The target was a PARP catalytic domain-containing protein from the fungus Rhizophagus. Its binding site combined aromatic and aliphatic side chains, carried on strand and helix, with largely polar loops.

Target sequence: MATLTYLKSTDTEYTSISTQFMSGLSHARIHSIIKIDMPSDIANRHETFKSSQAALRLYHGTKHCCDITKISDFSKLCQNSGCGVCGIIRYGPRLSNGYVWFGPCSSISDGYTGARPVGIMDPSIQVLRAIFVMDVVSATGSHGAYIVPNGEAALPRFLIIYSY

The starting design was a helical minibinder of 77 residues: GLEEIIEKGLDYIMKALEEGKFDKEKLKDEDVDEEDIEEGLEEIEENKNMSKDELIDLLAKKQPQILPILAQAAASQ

The predicted pose of the binder on its target:
């Protein structure tokens, strides 16, 4: 099971992650930054795949089908197969058309998040967006897009929940 | 590389739009809404006189969700 830790605004990691995120989305409001410790089997496969390669820290935007403000721990993840947020936390990144797609800045990956959660009917639910920060090896990049053909190349490290 | 894949997909999409033979139902992605696909196609058509390199840069900034669709189009050739 992945371990989720909400960072405090006084944490050094919070400041570092938020500063980098805001450089690409200066008008965004960060709701929370969650540190993700993936299960050791997933983390070990990534480390084996990584070997001696240097990782890039890249963004991965995705959609969600649940109220992501309620994700306090692994047991609160939804079961919807269409939820990219919960799916990535459970199983790691998944391929889309043969690749996992990344952006080097938050503004590019924001375009993958969608404006509204799918399947939520309650009008009182605040529309939030989610971007992962991942450590990625062997990425091929062009025109500000990066891809890997294997989910083991990318390890989720943080989830940023935000709005405009 | 990735650049060649994106360029091939863009060439296919632009040709299909020019010829009026585009079938949007063949280009799907679970993470890309149909509305986002339409916006990306509109951006491509509005800027068809740009060089391909400039158009890809524009798409990556404004409509990055179209890039997986371009890659899919290239693979379906």
């Amino acid at each position: 099971m992945a371990t989720l830790t909400y960072l405090k605004s006084t944490d050094t990691e919070y400041t570092s992650i938020s500063t980098q995120f805001m450089s690409g989305l200066s008008h965004a409001r960060i709701h929370s930054i969650i540190k993700i410790d993936m299960p050791s089997d997933i983390a070990n496969r990534h480390e084996t795949f990584k070997s001696s390669q240097a990782a890039l820290r890249l963004y991965h935007g995705t959609k969600h089908c649940c109220d992501i403000t309620k994700i306090s721990d692994f047991s609160k993840l939804c079961q919807n197969s269409g939820c990219g947020v919960c799916g990535i936390i459970r199983y790691g990144p998944r391929l889309s058309n043969g690749y996992v797609w990344f952006g080097p800045c938050s503004s590019i990956s924001d375009g993958y998040t969608g404006a509204r959660p799918v399947g939520i009917m309650d009008p009182s639910i605040q529309v939030l967006r989610a971007i992962f920060v991942m450590d990625v090896v062997s990425a091929t990049g062009s025109h500000g897009a990066y891809i890997v053909p294997n989910g083991e190349a990318a390890l989720p490290r943080f989830l940023i929940i935000y709005s405009y | 590389g990735l650049e060649e894949i994106i360029e091939k997909g863009l060439d296919y999409i632009m040709k299909a739009l020019e010829e009026g033979k585009f079938d949007k139902e063949k280009l799907k992605d679970e993470d890309v809404d149909e509305e986002d696909i339409e916006e990306g196609l509109e951006e491509i058509e509005e800027n068809k006189n740009m060089s391909k390199d400039e158009l890809i840069d524009l798409l990556a900034k404004k409509q990055p969700q179209i890039l997986p669709i371009l890659a899919q189009a290239a693979a379906s050739q």

All structures and binding effects described here were predicted by computation, and none was measured.

In the starting model, the binder's fourth helix laid P64, L67, P68 and A71 against a target surface formed by W101, I108 and Y112. Its third helix met target H143, and L2 in its first helix rested on strand residues including target A145 and I147. From a binder loop, D29 hydrogen-bonded to target S96 and N97. Each variant was compared with the parent sequence, meaning the best design available at that point.

The first variant combined P64Y and L67I in the fourth helix, and its predicted hold on the target was looser. In the parent sequence, P64 lay against target I108 and Y112 and made a backbone hydrogen bond to Y112, while L67 rested on target W101. The variant could not be placed reliably, so its contacts were unknown. Tyrosine is much larger than proline, and isoleucine branches closer to the backbone than leucine, so either mutation might have spoiled the fit. Neither was kept.

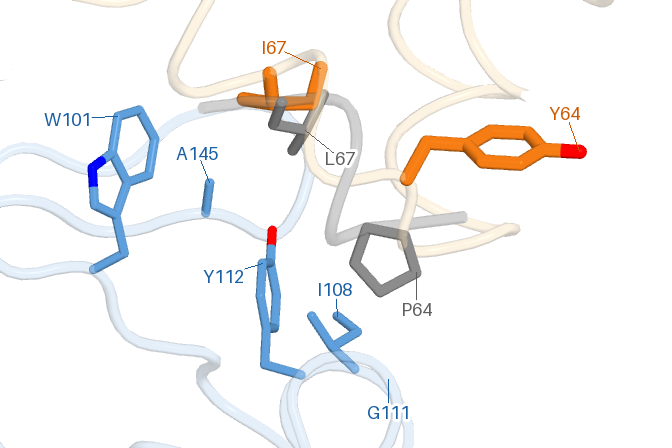
P64Y and L67I are shown near target W101, I108 and Y112, with old side chains in gray, new ones in orange and target residues in blue. The close-ups each come from a single predicted structure, whose polar contacts are dashed; a bond that most other predictions lack is treated as absent in the text.

For P68Y, the binding outlook was likely negative. Binder P68 had touched both W101 and Y112 of the target, as suits a proline, whose compact ring often settles against aromatic faces. No dependable model of the complex emerged with tyrosine there, possibly because the larger ring lacked room. The starting design remained the parent sequence.

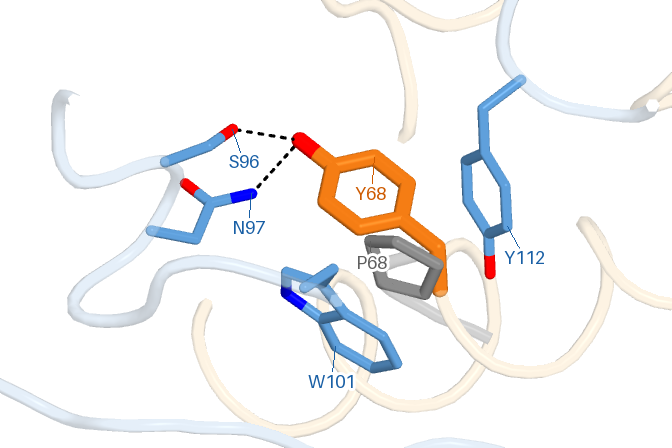
P68Y is shown with target S96, N97, W101 and Y112.

Q72G, farther along the same helix, appeared to improve predicted binding greatly. The glutamine had pressed against target N97, whereas glycine only grazed it. Meanwhile binder P68 gained a backbone hydrogen bond to N97, and binder D57 came to rest against target H143. Glycine usually costs a helix some stability, so the result suggested that the glutamine had stood in the way and that removing it let the binder seat better. This variant became the parent sequence.

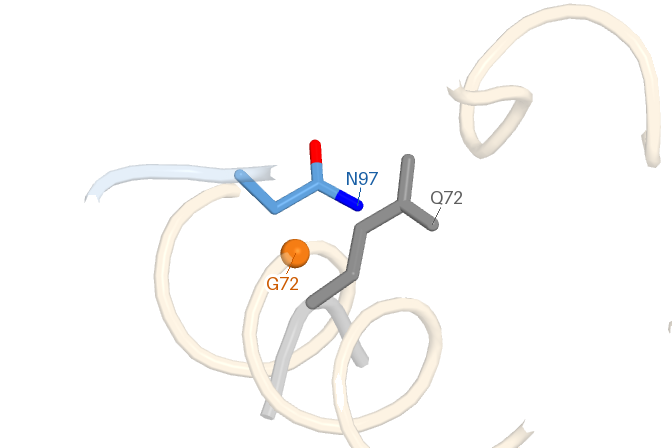
Q72G is shown beside target N97.

P68Y was then made in the Q72G background, where the modelled effect was a much looser hold. The proline it replaced now had the backbone hydrogen bond to target N97 as well as its contacts with W101 and Y112. Again the variant had no trustworthy placement. Removing a side chain one helical turn away had apparently not made space for tyrosine.

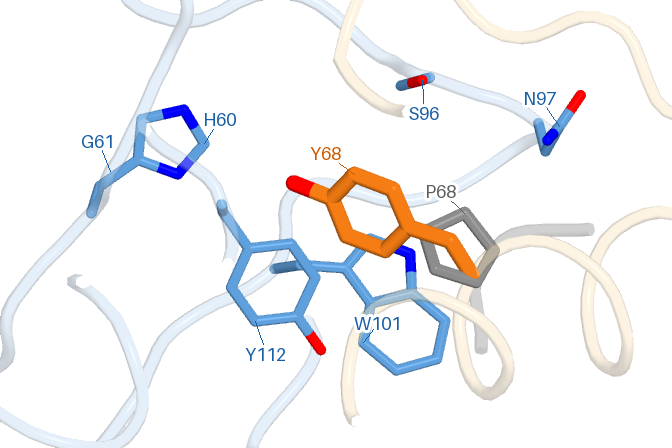
P68Y is shown in the Q72G background with target H60, G61, S96, N97, W101 and Y112.

With L2K, in the first helix, the predicted binding outlook was strongly negative. The leucine had nestled among target W101, G141, S142, A145 and I147, and the lysine variant could not be positioned with confidence. Lysine ends in a charge that is costly to take out of water, and this largely nonpolar patch offered no acidic partner, which could explain the loss.

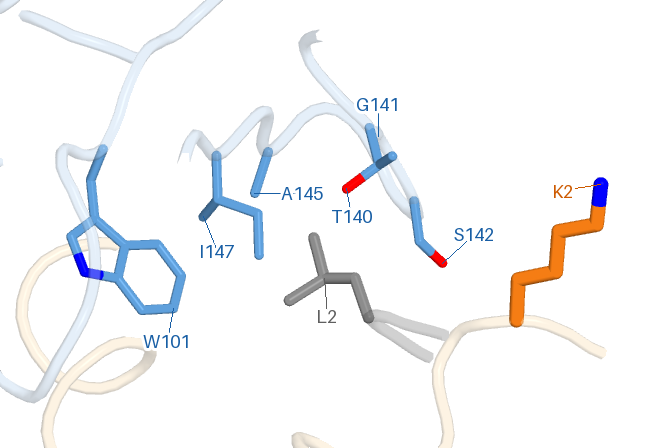
The L2K variant is laid onto the earlier design's pose, near target W101, T140, G141, S142, A145 and I147.

Together, I56V and P68F appeared to impair computed binding severely. In the parent sequence, I56 of the third helix lay against target H143, and P68 against target W101 and Y112. The variant gave no reliable complex, and the effects of the two mutations could not be separated. Valine may have been too short to reach H143, but the result also agreed with both P68Y variants in suggesting that an aromatic ring was too bulky at position 68.

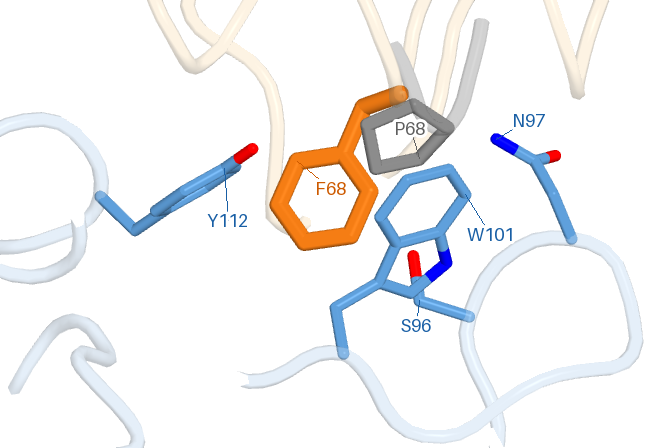
P68F is shown with target S96, N97, W101 and Y112.

The next mutation was L27Y, in a binder loop, and the predicted hold on the target became much tighter. Leucine had made no consistent contact with the target, whereas Y27 formed a backbone hydrogen bond to target N97. Binder E30 also gained a contact with target G82. Binder P68 traded its hydrogen bond to N97 for simple packing, and binder D33 lost a salt bridge to target K63. These scattered shifts suggested that tyrosine had helped by resettling the loop against the target. L27Y joined Q72G in the parent sequence.

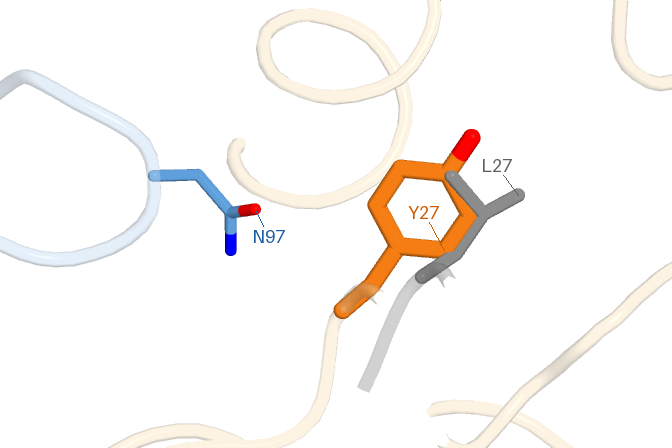
L27Y is shown beside target N97.

The binding outlook for L2S was likely negative. Serine hydrogen-bonded to the backbone and side chain of target S142 and still touched I147, but it gave up the leucine's contacts with target W101, G141 and A145. Elsewhere, binder I5 reached target Y99 and binder P68 lost touch with target N97. The new hydrogen bonds seemed not to repay the lost nonpolar packing. Like L2K, this variant pointed to a need for a hydrophobic side chain at position 2.

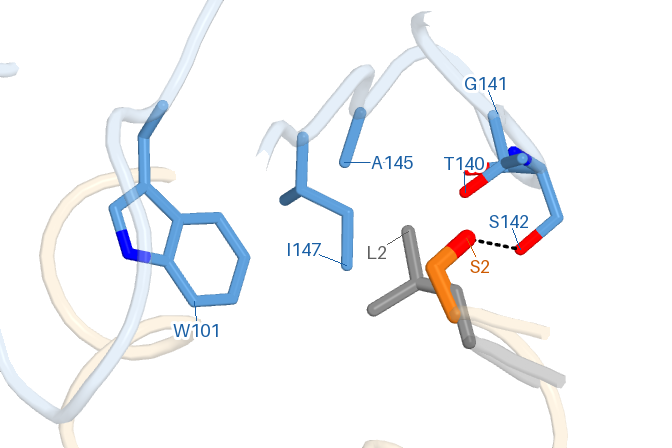
L2S is shown among target W101, T140, G141, S142, A145 and I147.

L67A appeared to weaken predicted binding sharply. Alanine still touched target W101, but a methyl group can cover much less of a tryptophan ring than leucine can. Binder P64 also stopped packing against target Y112, so the shorter side chain may have unsettled that part of the fourth helix. New polar contacts from binder E30 and D33 to target R116 did not make up the difference.

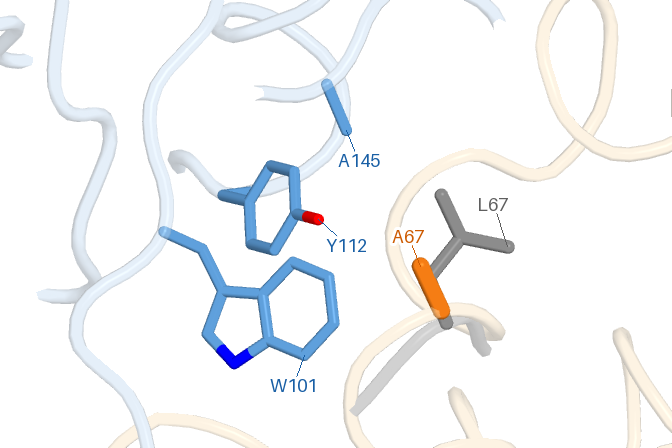
L67A is shown with target W101, Y112 and A145.

The loop mutation D29S gave a looser modelled hold on the target. Aspartate had both hydrogen-bonded to target S96 and lain against it, while the shorter serine scarcely reached it. Binder Y27 lost its hydrogen bond to target N97, although P68 regained one, and binder L2 lost contact with target W101. D29 therefore probably helped to position its loop as well as making a contact of its own, and it was retained.

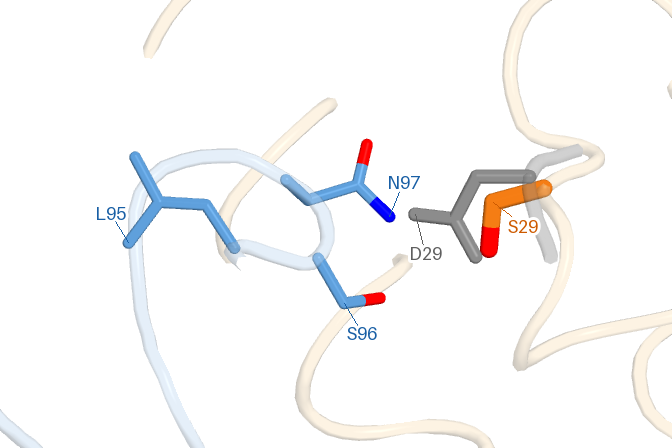
D29S is shown beside target L95, S96 and N97.

For D33H, the binding outlook was likely neutral. The aspartate touched target K63, but in this parent sequence it no longer formed a salt bridge there. Histidine kept that contact and added one with target V118. The position thus seemed not to depend on a negative charge, and the added contact brought no evident benefit. The mutation was not carried forward.

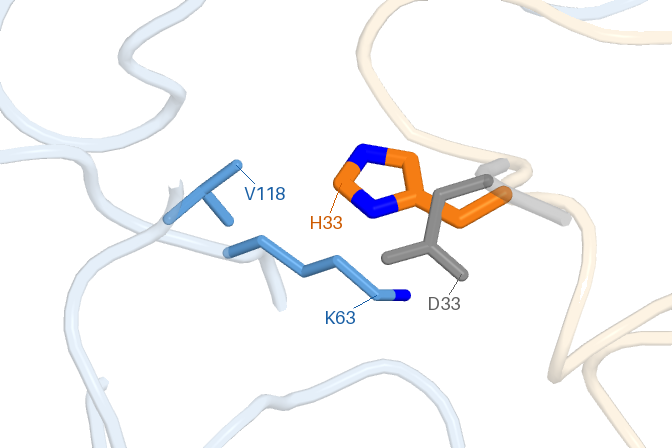
D33H is shown with target K63 and V118.

P64V appeared to impair modelled binding greatly. Proline had fitted against target I108, G111 and Y112 and made a backbone hydrogen bond to Y112, whereas valine kept no lasting contact with the target. Binder L2 also came away from target W101 and A145, while binder Q65 met target G111 and binder E30 bonded to target R116. Valine is nonpolar and close to proline in size, so the loss suggested that the proline's ring shape and constrained backbone were what mattered.

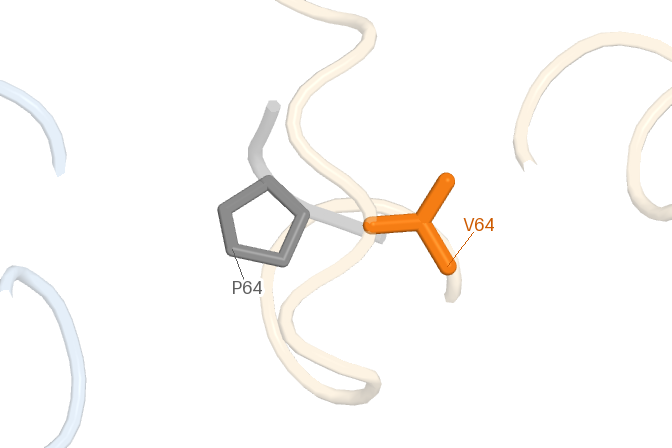
P64V is shown with the old binder laid onto the new pose, and no target residue is near enough to be drawn.

With D36Y, in the second helix, the expected hold on the target was looser. Aspartate had formed a salt bridge with target K63. Tyrosine instead lay against target G114 and hydrogen-bonded to R116. Binder E30 and D33 took up polar contacts with K63, and E30 left target G82. These replacements were apparently worth less than the original arrangement with its charge pair.

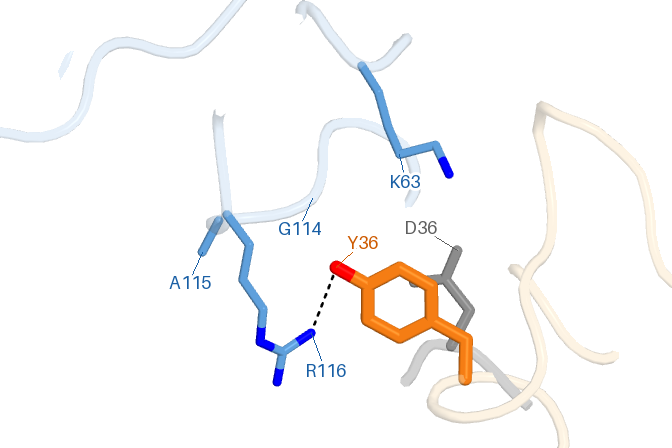
D36Y is shown with target K63, G114, A115 and R116.

G40V, also in the second helix, had a likely negative binding outlook. Neither glycine nor valine made a stable contact with the target, so direct contacts did not explain the result. The added bulk may have altered the binder's own packing, since distant contacts shifted. Binder L2, for example, lost target W101 and A145, and binder E30 exchanged target G82 for a salt bridge with R94.

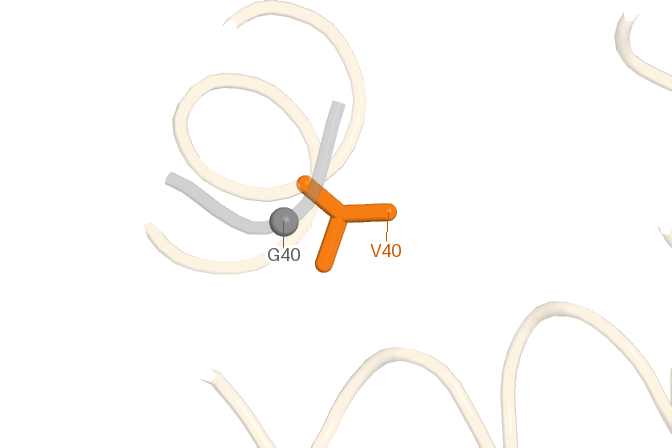
G40V is shown with no target residue close enough to be drawn.

D36I appeared to reduce predicted binding. Isoleucine only brushed target K63 and could not replace the aspartate's salt bridge. Binder D33 paired with K63 instead, and binder Q65 gained a hydrogen bond to the backbone of target Y112. Both uncharged replacements at position 36 had thus fallen short even with D33 stepping in, which suggested that D36 was the better placed partner for this lysine.

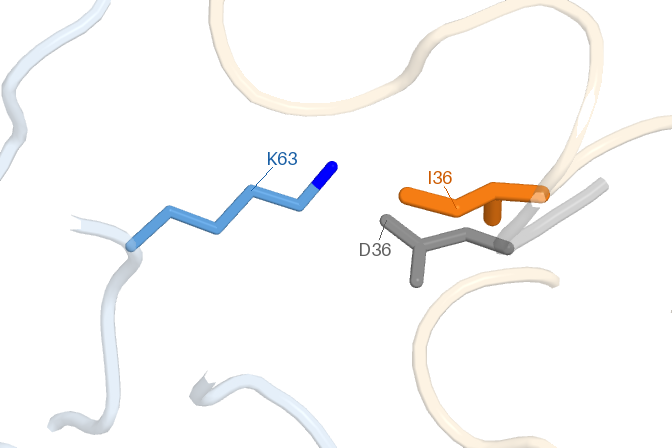
D36I is shown beside target K63.

D31E and A60V were introduced together, and the predicted hold on the target was tighter. In the binder's loop, glutamate preserved the aspartate's hydrogen bond to target T62, salt bridge with R94 and contact with S96. It added packing against R94 and a backbone hydrogen bond to target K63. In the third helix, alanine had touched only target H143, whereas valine also reached I108 and G144. Binder E30 gained a hydrogen bond to the backbone of target G82, and binder P68 lost its contact with target N97. Each mutation enlarged a side chain while keeping its chemical character, and either or both could have supplied the gain. Both were kept.

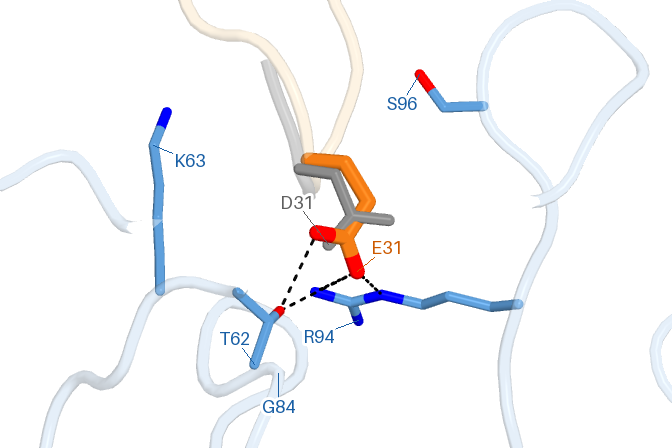
D31E is shown with target T62, K63, G84, R94 and S96.

The best design overall carried L27Y, D31E, A60V and Q72G, and it was predicted to bind far better than the starting design, with a confidently modelled interface.

Final sequence: GLEEIIEKGLDYIMKALEEGKFDKEKYKDEEVDEEDIEEGLEEIEENKNMSKDELIDLLVKKQPQILPILAGAAASQ

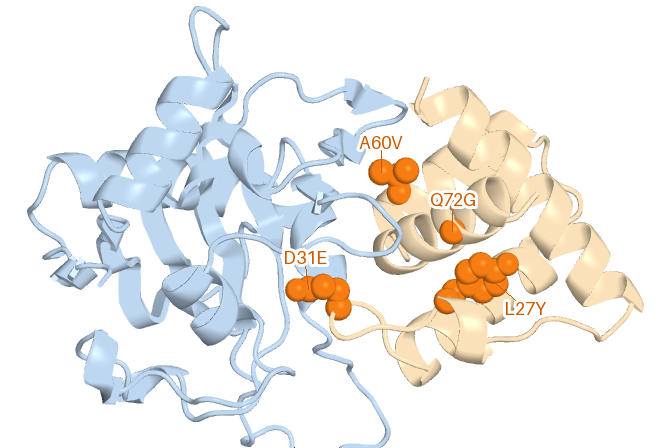
The whole final complex is shown with the target in pale blue, the binder in pale orange and the side chains that differ from the start as orange spheres.

Against this target, the predictions favored a closely fitted nonpolar center. Binder prolines at 64 and 68 and leucine at 67 covered the target's W101, I108 and Y112, and leucine at binder position 2 extended that cover to target A145 and I147. Glycine was preferred to glutamine at binder position 72, beside target N97. Binder D53, I56 and V60 surrounded target H143, although the evidence for valine came only in combination with D31E.

Along the target's loops, the predictions favored specific polar partners: tyrosine at binder position 27 near target N97, aspartate at 29 for target S96, an acidic side chain at 31 for target T62 and R94, and aspartate at 36 for target K63. They disfavored aromatic bulk at binder position 68, replacement of the proline at 64, a shortened side chain at 67 or 29, a polar or charged residue at 2, loss of the charge at 36, and valine in place of glycine at 40.